# Nanobody replacements against a Pseudomonas NUDIX hydrolase

The site on this Pseudomonas NUDIX hydrolase posed a mixed chemical problem. Its strands presented leucine, methionine and aromatic side chains beside loops bearing polar and acidic groups, so a binder had to cover nonpolar surface without leaving buried polar atoms unpaired. All structures and binding effects described here were computed, not measured.

Target sequence: MKLRATVICKRDGQVLYVRKPKSRWALPGGKIESGETPVQAAVRELSEETGLVNLDLLYLAAYEKDEVTHYVFMTQVPSSIEPSPQNEISACKWLASKNLGDLKASSATKTIVKSYALQG

Starting nanobody (VHH): EVQLVESGGRLVRTGGSLRLSCAASGFSISGYNMGWFRQAPGKEREVVAAISRTGRITWHADFVKGRFTISRDNAKNTVYLQMNSLKPEDTAVYYCAAGDLNNPNPEYYYWGQGTQVTVSS

Folding the sequences together gives this model.
């Protein structure tokens, strides 16, 4: 069973996605490491993937698919801060929830967004 | 002792409004994410709304979006749920809860006793 922290970053009705080179789009996040709580992993992964720091996080739910458990968090990103690809991430983009069907992303990513971020 | 006590539930007509309160004692809510949940007879408990420790981030379930608003007043150690445009399907016992929802250890997940909301046609 793999445990992941997964973060829905919202701004003006849009959700932030990241990707590695030649990969599908995903929500920021990653494996929860030994000795970390899920919220600690969420904070670390946001910084490591997007450079976003000092954001307040709200835990929403655990979502399980294919022997992976996602601890799903939400945050709001102020317009004064711009995420940027960091480390292994090659691109970041904002996408309105209504355009989710056009996004090249895993079914887990699409389900999480539909469940917790589609209306806002 | 740690305690969450909900109040404000009552009978209201469809289309009416109601404000629920959740008063905490024995701990400060300022360190906790807070949530409102509801459970109708024969149904599983479901999350209605949640609010971060600082109050800057809120989330509301799709079935209450635009009608309910969660808020907190850390100085009064109290969390609120403003309920507008009430419908019969909102009839349930409403529970306040505190904790880090991403790590639902029972010892860290405090719950109130609930308050009944009944919405008549």
């Amino acid at each position: 069973m793999k445990l992941r922290a997964t973060v829905i970053c919202k701004r003006d009705g849009q959700v932030l996605y990241v990707r590695k080179p030649k990969s599908r789009w995903a929500l920021p996040g990653g494996k929860i490491e030994s000795g970390e709580t899920p919220v600690q992993a969420a904070v670390r992964e946001l910084s490591e993937e997007t450079g976003l720091v000092n954001l307040d996080l709200l835990y929403l739910a655990a979502y399980e698919k294919d022997e992976v458990t996602h601890y799903v968090f939400m945050t709001q990103v102020p317009s004064s801060i711009e995420p940027s690809p960091q480390n292994e991430i090659s691109a970041c983009k904002w996408l309105a929830s209504k355009n989710l069907g056009d996004l090249k992303a895993s079914s887990a990513t699409k389900t999480i967004v539909k469940s917790y971020a589609l209306q806002g | 002792e740690v305690q969450l006590v909900e109040s404000g539930g009552r009978l209201v007509r469809t289309g009416g409004s109601l404000r629920l309160s959740c008063a905490a004692s024995g701990f400060s809510i300022s360190g906790y994410n807070m949530g409102w949940f509801r459970q109708a007879p024969g149904k599983e408990r479901e999350v209605v709304a949640a609010i971060s420790r600082t109050g800057r981030i809120t989330w509301h379930a799709d079935f209450v979006k635009g009608r309910f608003t969660i808020s907190r007043d850390n100085a009064k150690n109290t969390v609120y749920l403003q309920m507008n445009s009430l419908k019969p399907e909102d009839t349930a016992v409403y529970y306040c809860a505190a904790g880090d929802l991403n790590n639902p250890n029972p010892e860290y997940y405090y719950w109130g006793q609930g308050t009944q909301v009944t919405v008549s046609s």

Numbering is sequential along each chain, not by an antibody scheme, and residues belong to the binder unless marked as the target's. Each trial was made from the best design so far and compared with it. Replacements were carried forward only where stated.

## Trial 1: N102L

N102 in CDR3 grazed target P38 and V39. If it were replaced by leucine, the prediction indicated, binding would be compromised. Leucine rested against target V39, but framework K65 lost its hydrogen bond to the target Q119 backbone, suggesting that the whole binder had shifted.

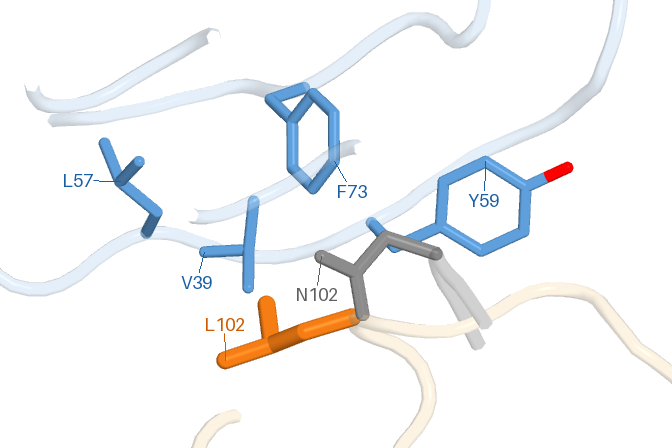
N102L near target V39, L57, Y59 and F73 (blue), with the old binder overlaid on the new pose, the old side chain gray and the new one orange. These views use one predicted model apiece and draw its polar contacts as dashes; the discussion ignores those that don't recur across predictions.

## Trial 2: N102V

The same asparagine, at the edge of target P38 and V39, became valine. This variant was predicted to bind worse. Valine only brushed target T37, and the K65 bond was again lost. Together, the two nonpolar replacements suggested that a polar side chain suited this position better.

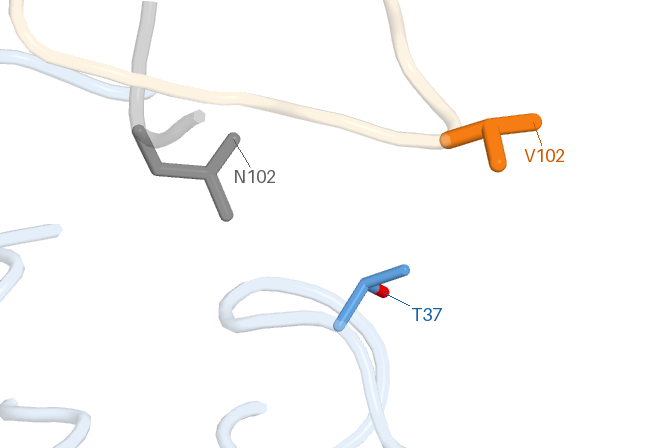
N102V near target T37, with the old binder overlaid on the new pose.

## Trial 3: D100W

D100 in CDR3 had no stable contact with the target. Tryptophan in its place shifted predicted binding unfavorably. It found no lasting partner either, while S52 lost its packing against target L58, L101 its packing against target Y59, and K65 its bond to target Q119. The bulky ring may have rearranged the loop.

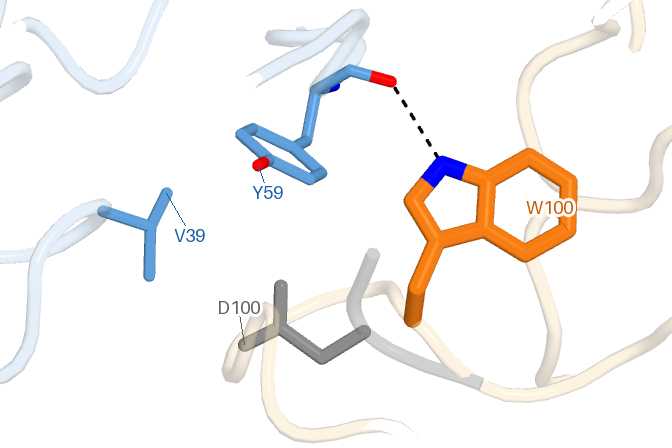
D100W near target V39 and Y59.

## Trial 4: D100A

The same aspartate, without a steady target partner, became alanine. With this replacement, binding was expected to weaken. The variant could not be placed reliably on the target, leaving no contacts to interpret. Since large and small replacements both fared worse, aspartate may have supported the shape of CDR3.

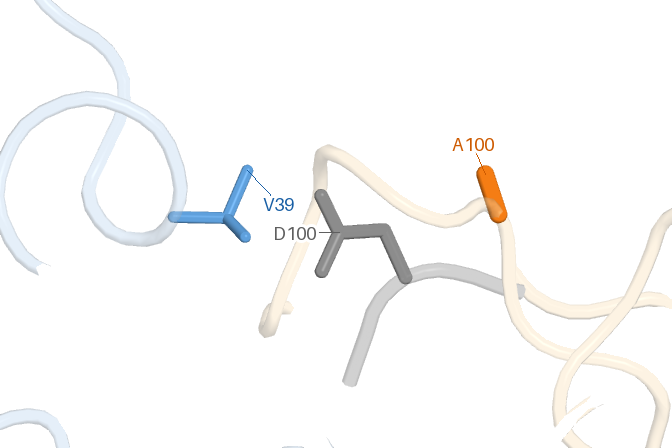
D100A near target V39.

## Trial 5: S52G

S52 in CDR2 hydrogen-bonded to target D56 and lay against target L58. The glycine variant was predicted to bind about equally well. It lost that bond and only skimmed the leucine, so the hydroxyl appeared dispensable in this design.

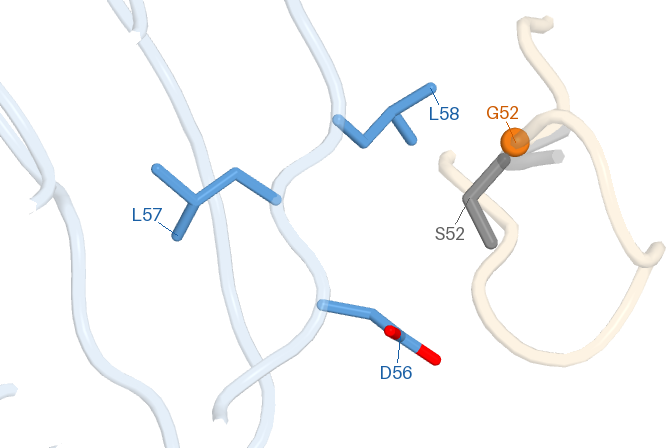
S52G near target D56, L57 and L58.

## Trial 6: W59V

W59 in CDR2 covered target L60, M74 and Y116 and hydrogen-bonded to that tyrosine's backbone. Valine, placed in the best design so far, lowered predicted binding, and no reliable arrangement of the complex emerged. It presumably could not substitute for the indole's broad face or its NH donor.

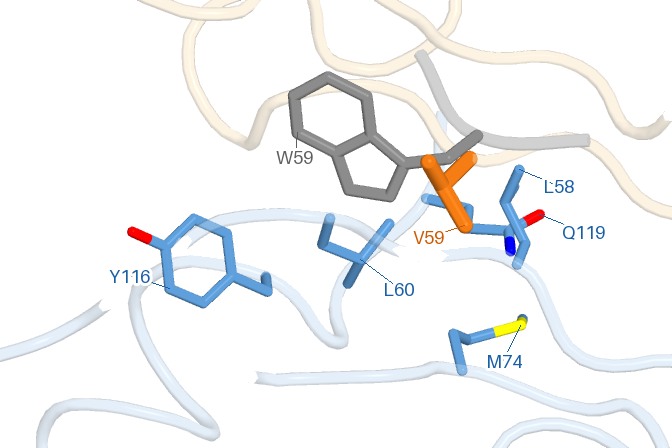
W59V near target L58, L60, M74, Y116 and Q119.

## Trial 7: I57T

I57 in CDR2 sat against target D56, L58 and T75. If threonine took its place, binding was expected to improve, and I57T was carried forward.

T57 formed hydrogen bonds with target D56, involving both side-chain and backbone atoms, and packed against target L58, M74 and T75. R56 also gained contact with target D56, and E107 gained packing and a hydrogen bond with target Y59. Threonine likely fitted because it kept a branched shape while offering a hydroxyl to the acidic loop.

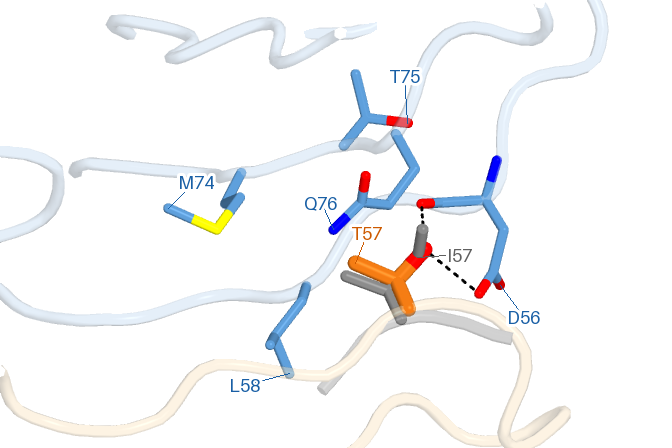
I57T near target D56, L58, M74, T75 and Q76.

## Trial 8: N33Q

N33 in CDR1 scarcely reached target L57, L58 and Y59. The glutamine variant was predicted to bind far better and was kept, giving N33Q+I57T. Q33 settled against target L58 and Y59 and hydrogen-bonded to the latter's backbone. Its extra methylene probably closed a gap to the strand.

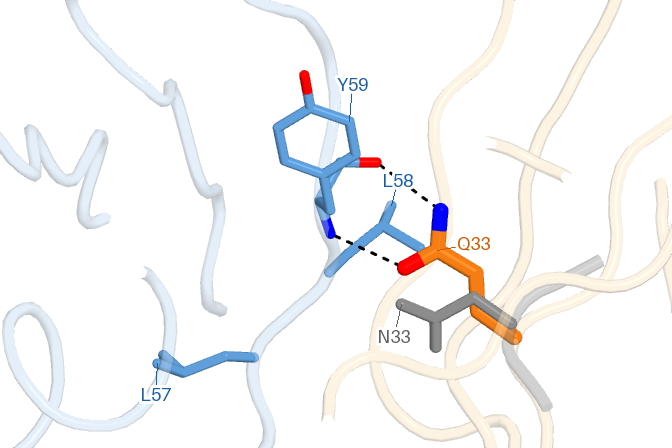
N33Q near target L57, L58 and Y59.

## Trial 9: P104T

P104 in CDR3 lightly touched target T37 and P38. Threonine there left predicted binding about where it was. It brushed those residues and target Y71, while E107 lost its hold on target Y59. Neither the proline ring nor that E107 interaction seemed essential.

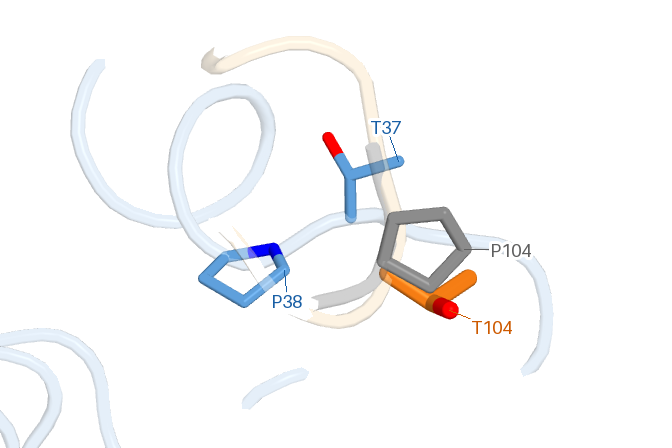
P104T near target T37 and P38.

## Trial 10: R56S

R56 in CDR2 leaned against target D56. If it were shortened to serine, binding was predicted to improve, and the best design so far became N33Q+R56S+I57T.

Serine only grazed target D56 and Q76. However, the backbones of R53 and T54 gained hydrogen bonds to target D56, and R53 added a salt bridge to it, while E107 lost its contacts with target Y59. The smaller residue may have let its neighbors close around the carboxylate.

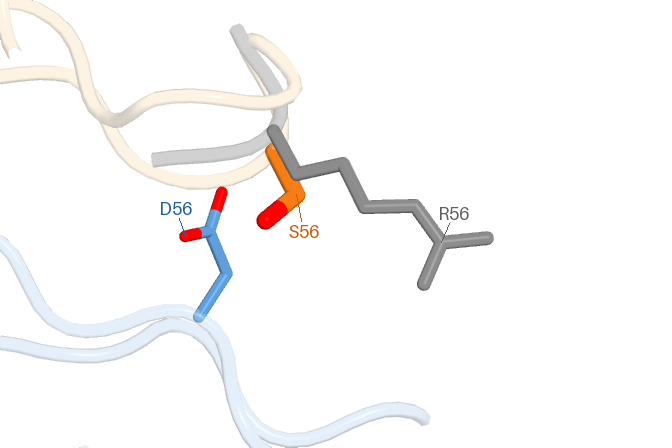
R56S near target D56.

## Trial 11: I51Q

I51 in CDR2 made marginal contact with target L58. The glutamine variant was expected to bind worse. Its own contact stayed marginal, and although S52 and T57 gained packing against target L58 and Q76 respectively, the R53 backbone lost its bond to target D56. Isoleucine may have braced the loop from within the nanobody.

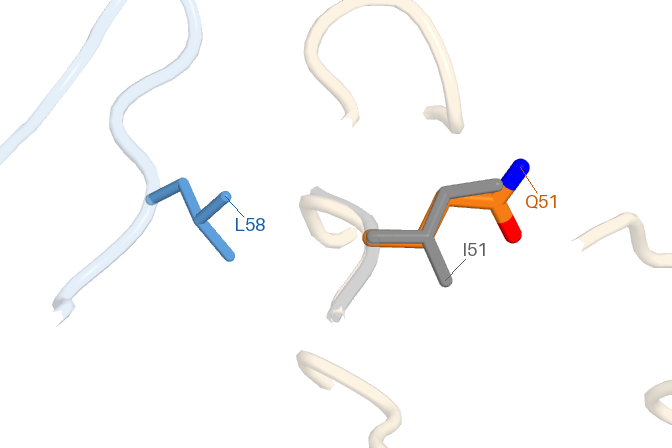
I51Q near target L58.

## Trial 12: P104F

P104, just touching target T37 and P38, became phenylalanine. In the best design so far, this left modelled binding essentially unchanged. The ring lay across target G35, E36 and T37, so covering more of this peripheral surface apparently brought little benefit.

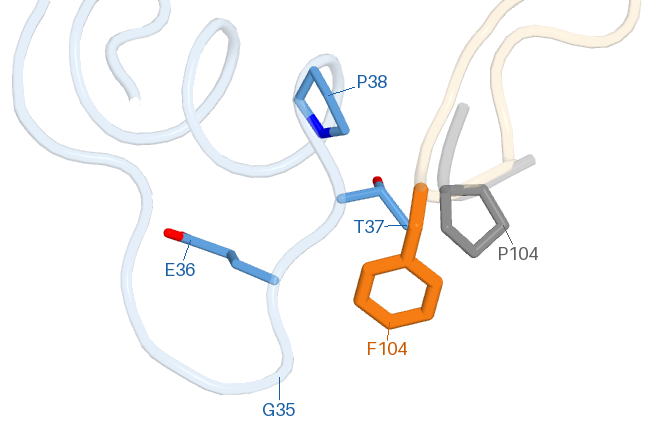
P104F near target G35, E36, T37 and P38.

## Trial 13: G55Y

G55 in CDR2 skimmed target D56. If tyrosine replaced it, binding was predicted to be severely compromised. Tyrosine also only skimmed that aspartate. T57 gained packing against target Q76, but the R53 backbone bond to target D56 disappeared. Glycine permits backbone angles that other residues resist, and the turn may have depended on them.

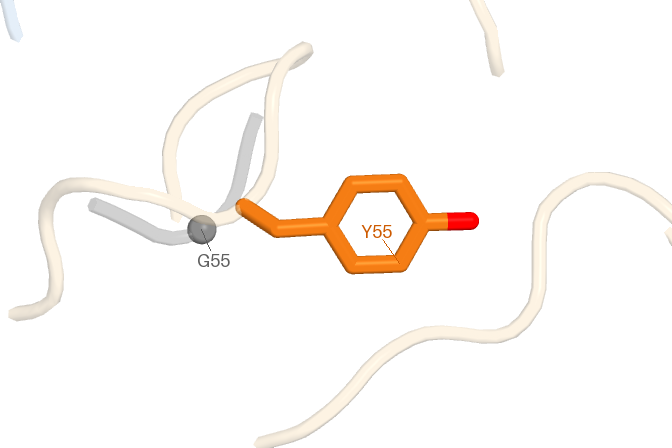
G55Y, with no target residue close enough to be drawn.

## Trial 14: S52T

S52 now contacted the target through its hydrogen bond to target D56. The threonine variant was predicted to bind far worse.

T52 kept the bond and pressed against target D56, L57 and L58, and T57 gained packing against target Q76. However, T54 lost its packing against target D56, and T57 its bond to that residue's backbone. Given that glycine had been tolerated earlier, crowding by the added methyl was the likely cause.

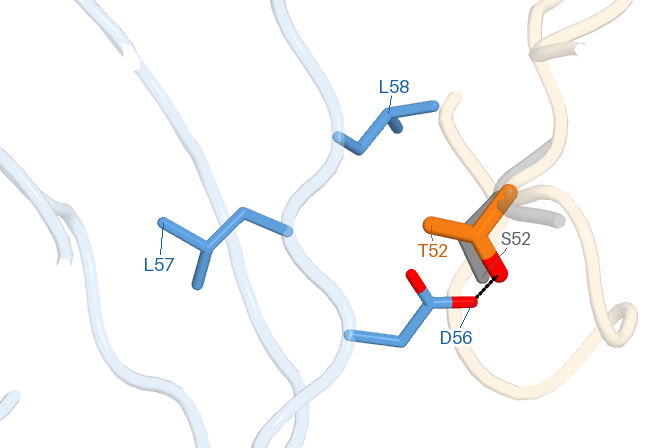
S52T near target D56, L57 and L58.

## Trial 15: N105P

N105 in CDR3 had no persistent target contact. Proline at this position left expected binding about the same. It met the ring of target Y71, but that contact seemed to add little overall.

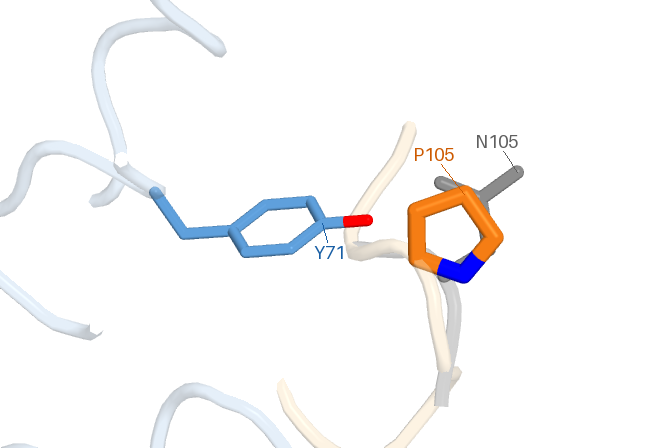
N105P near target Y71.

## Trial 16: Q33I

Q33 lay against target L58 and Y59 and bonded to the tyrosine's backbone. If isoleucine were substituted, binding was expected to be little affected. I33 kept the packing without the hydrogen bond, and S52 gained packing against target D56. Glutamine's advantage over asparagine may therefore have come mainly from filling space.

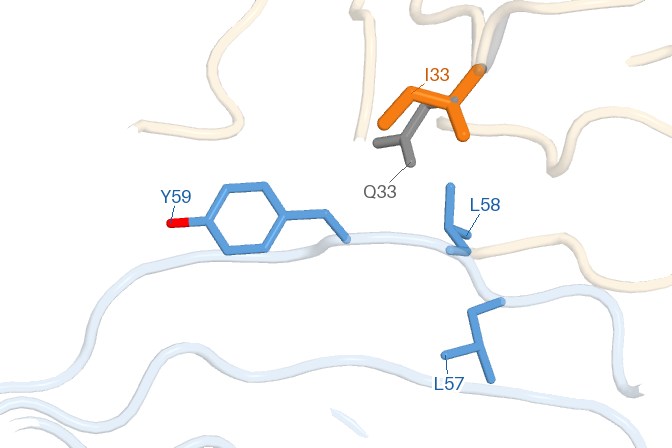
Q33I near target L57, L58 and Y59.

## Trial 17: G99I

G99 in CDR3 lacked a steady target partner. The isoleucine variant was predicted to bind about equally well. I99 reached target Y59, and S52 and T57 gained packing, but W59 no longer packed against target Y116. The gains and the loss may have cancelled.

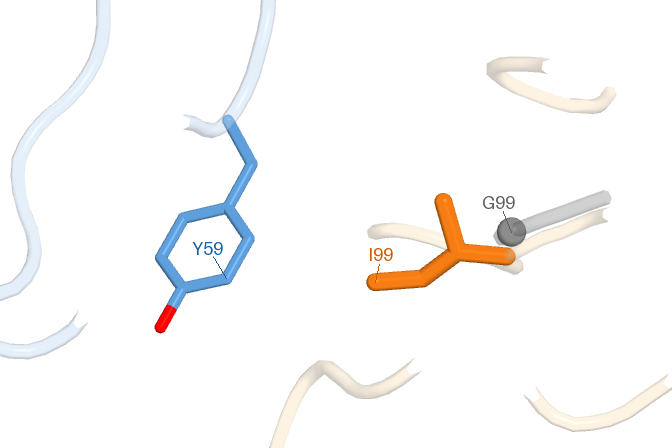
G99I near target Y59.

## Trial 18: P106I

P106 in CDR3 nestled against target P38, Y59 and Y71. Isoleucine, placed in the best design so far, left predicted binding roughly level. It kept the first two contacts and exchanged target Y71 for target F73, suggesting that either nonpolar side chain could serve this aromatic patch.

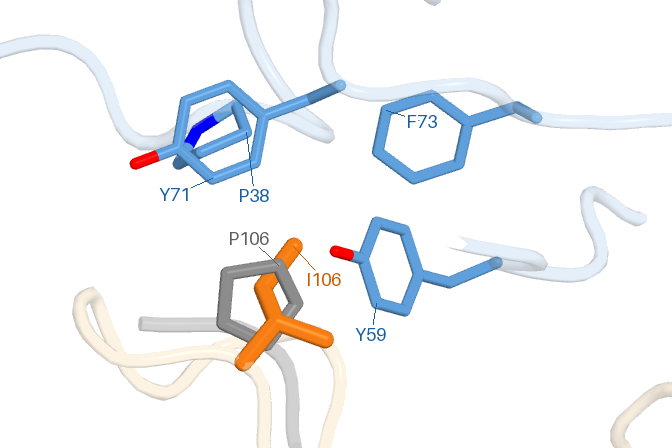
P106I near target P38, Y59, Y71 and F73.

## N33Q+R56S+I57T

The best design overall was N33Q+R56S+I57T. It was predicted to bind far better than the start, with a confidently modelled interface.

Final sequence: EVQLVESGGRLVRTGGSLRLSCAASGFSISGYQMGWFRQAPGKEREVVAAISRTGSTTWHADFVKGRFTISRDNAKNTVYLQMNSLKPEDTAVYYCAAGDLNNPNPEYYYWGQGTQVTVSS

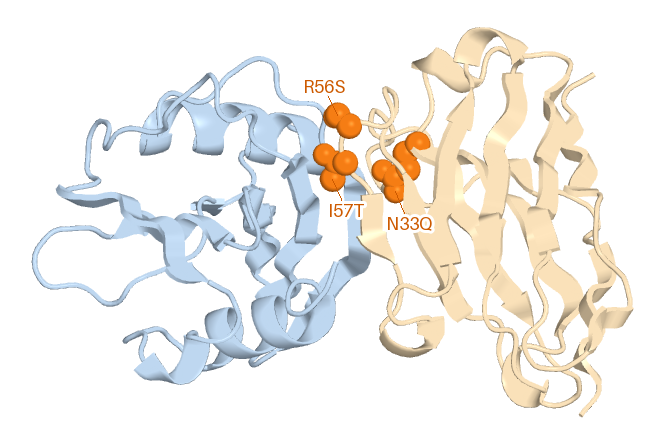
The whole final complex, with the target pale blue, the binder pale orange and the N33Q+R56S+I57T side chains as orange spheres.

## What this target wanted from a binder

The predictions favored a CDR2 that surrounded target D56 with polar partners: S52, T54, a positive charge at R53, and threonine rather than isoleucine at 57. Serine was preferred to arginine at 56, apparently for the bonds it allowed its neighbors to make.

Over the strands, they favored close nonpolar packing. Glutamine or isoleucine at 33 covered target L58 and Y59, and tryptophan at 59 spanned target L60, M74 and Y116. A50 met target L58, L101 met target V39 and Y59, and proline or isoleucine at 106 served the aromatic patch. Framework D62 added a hydrogen bond to target Q119.

The predictions argued against extra bulk at 52 or 55, glutamine at 51, valine at 59, removal of D100, and aliphatic residues at 102. Additional contacts from 99, 104 or 105 brought no clear gain, so preserving loop shape appeared to matter more than touching more of the target.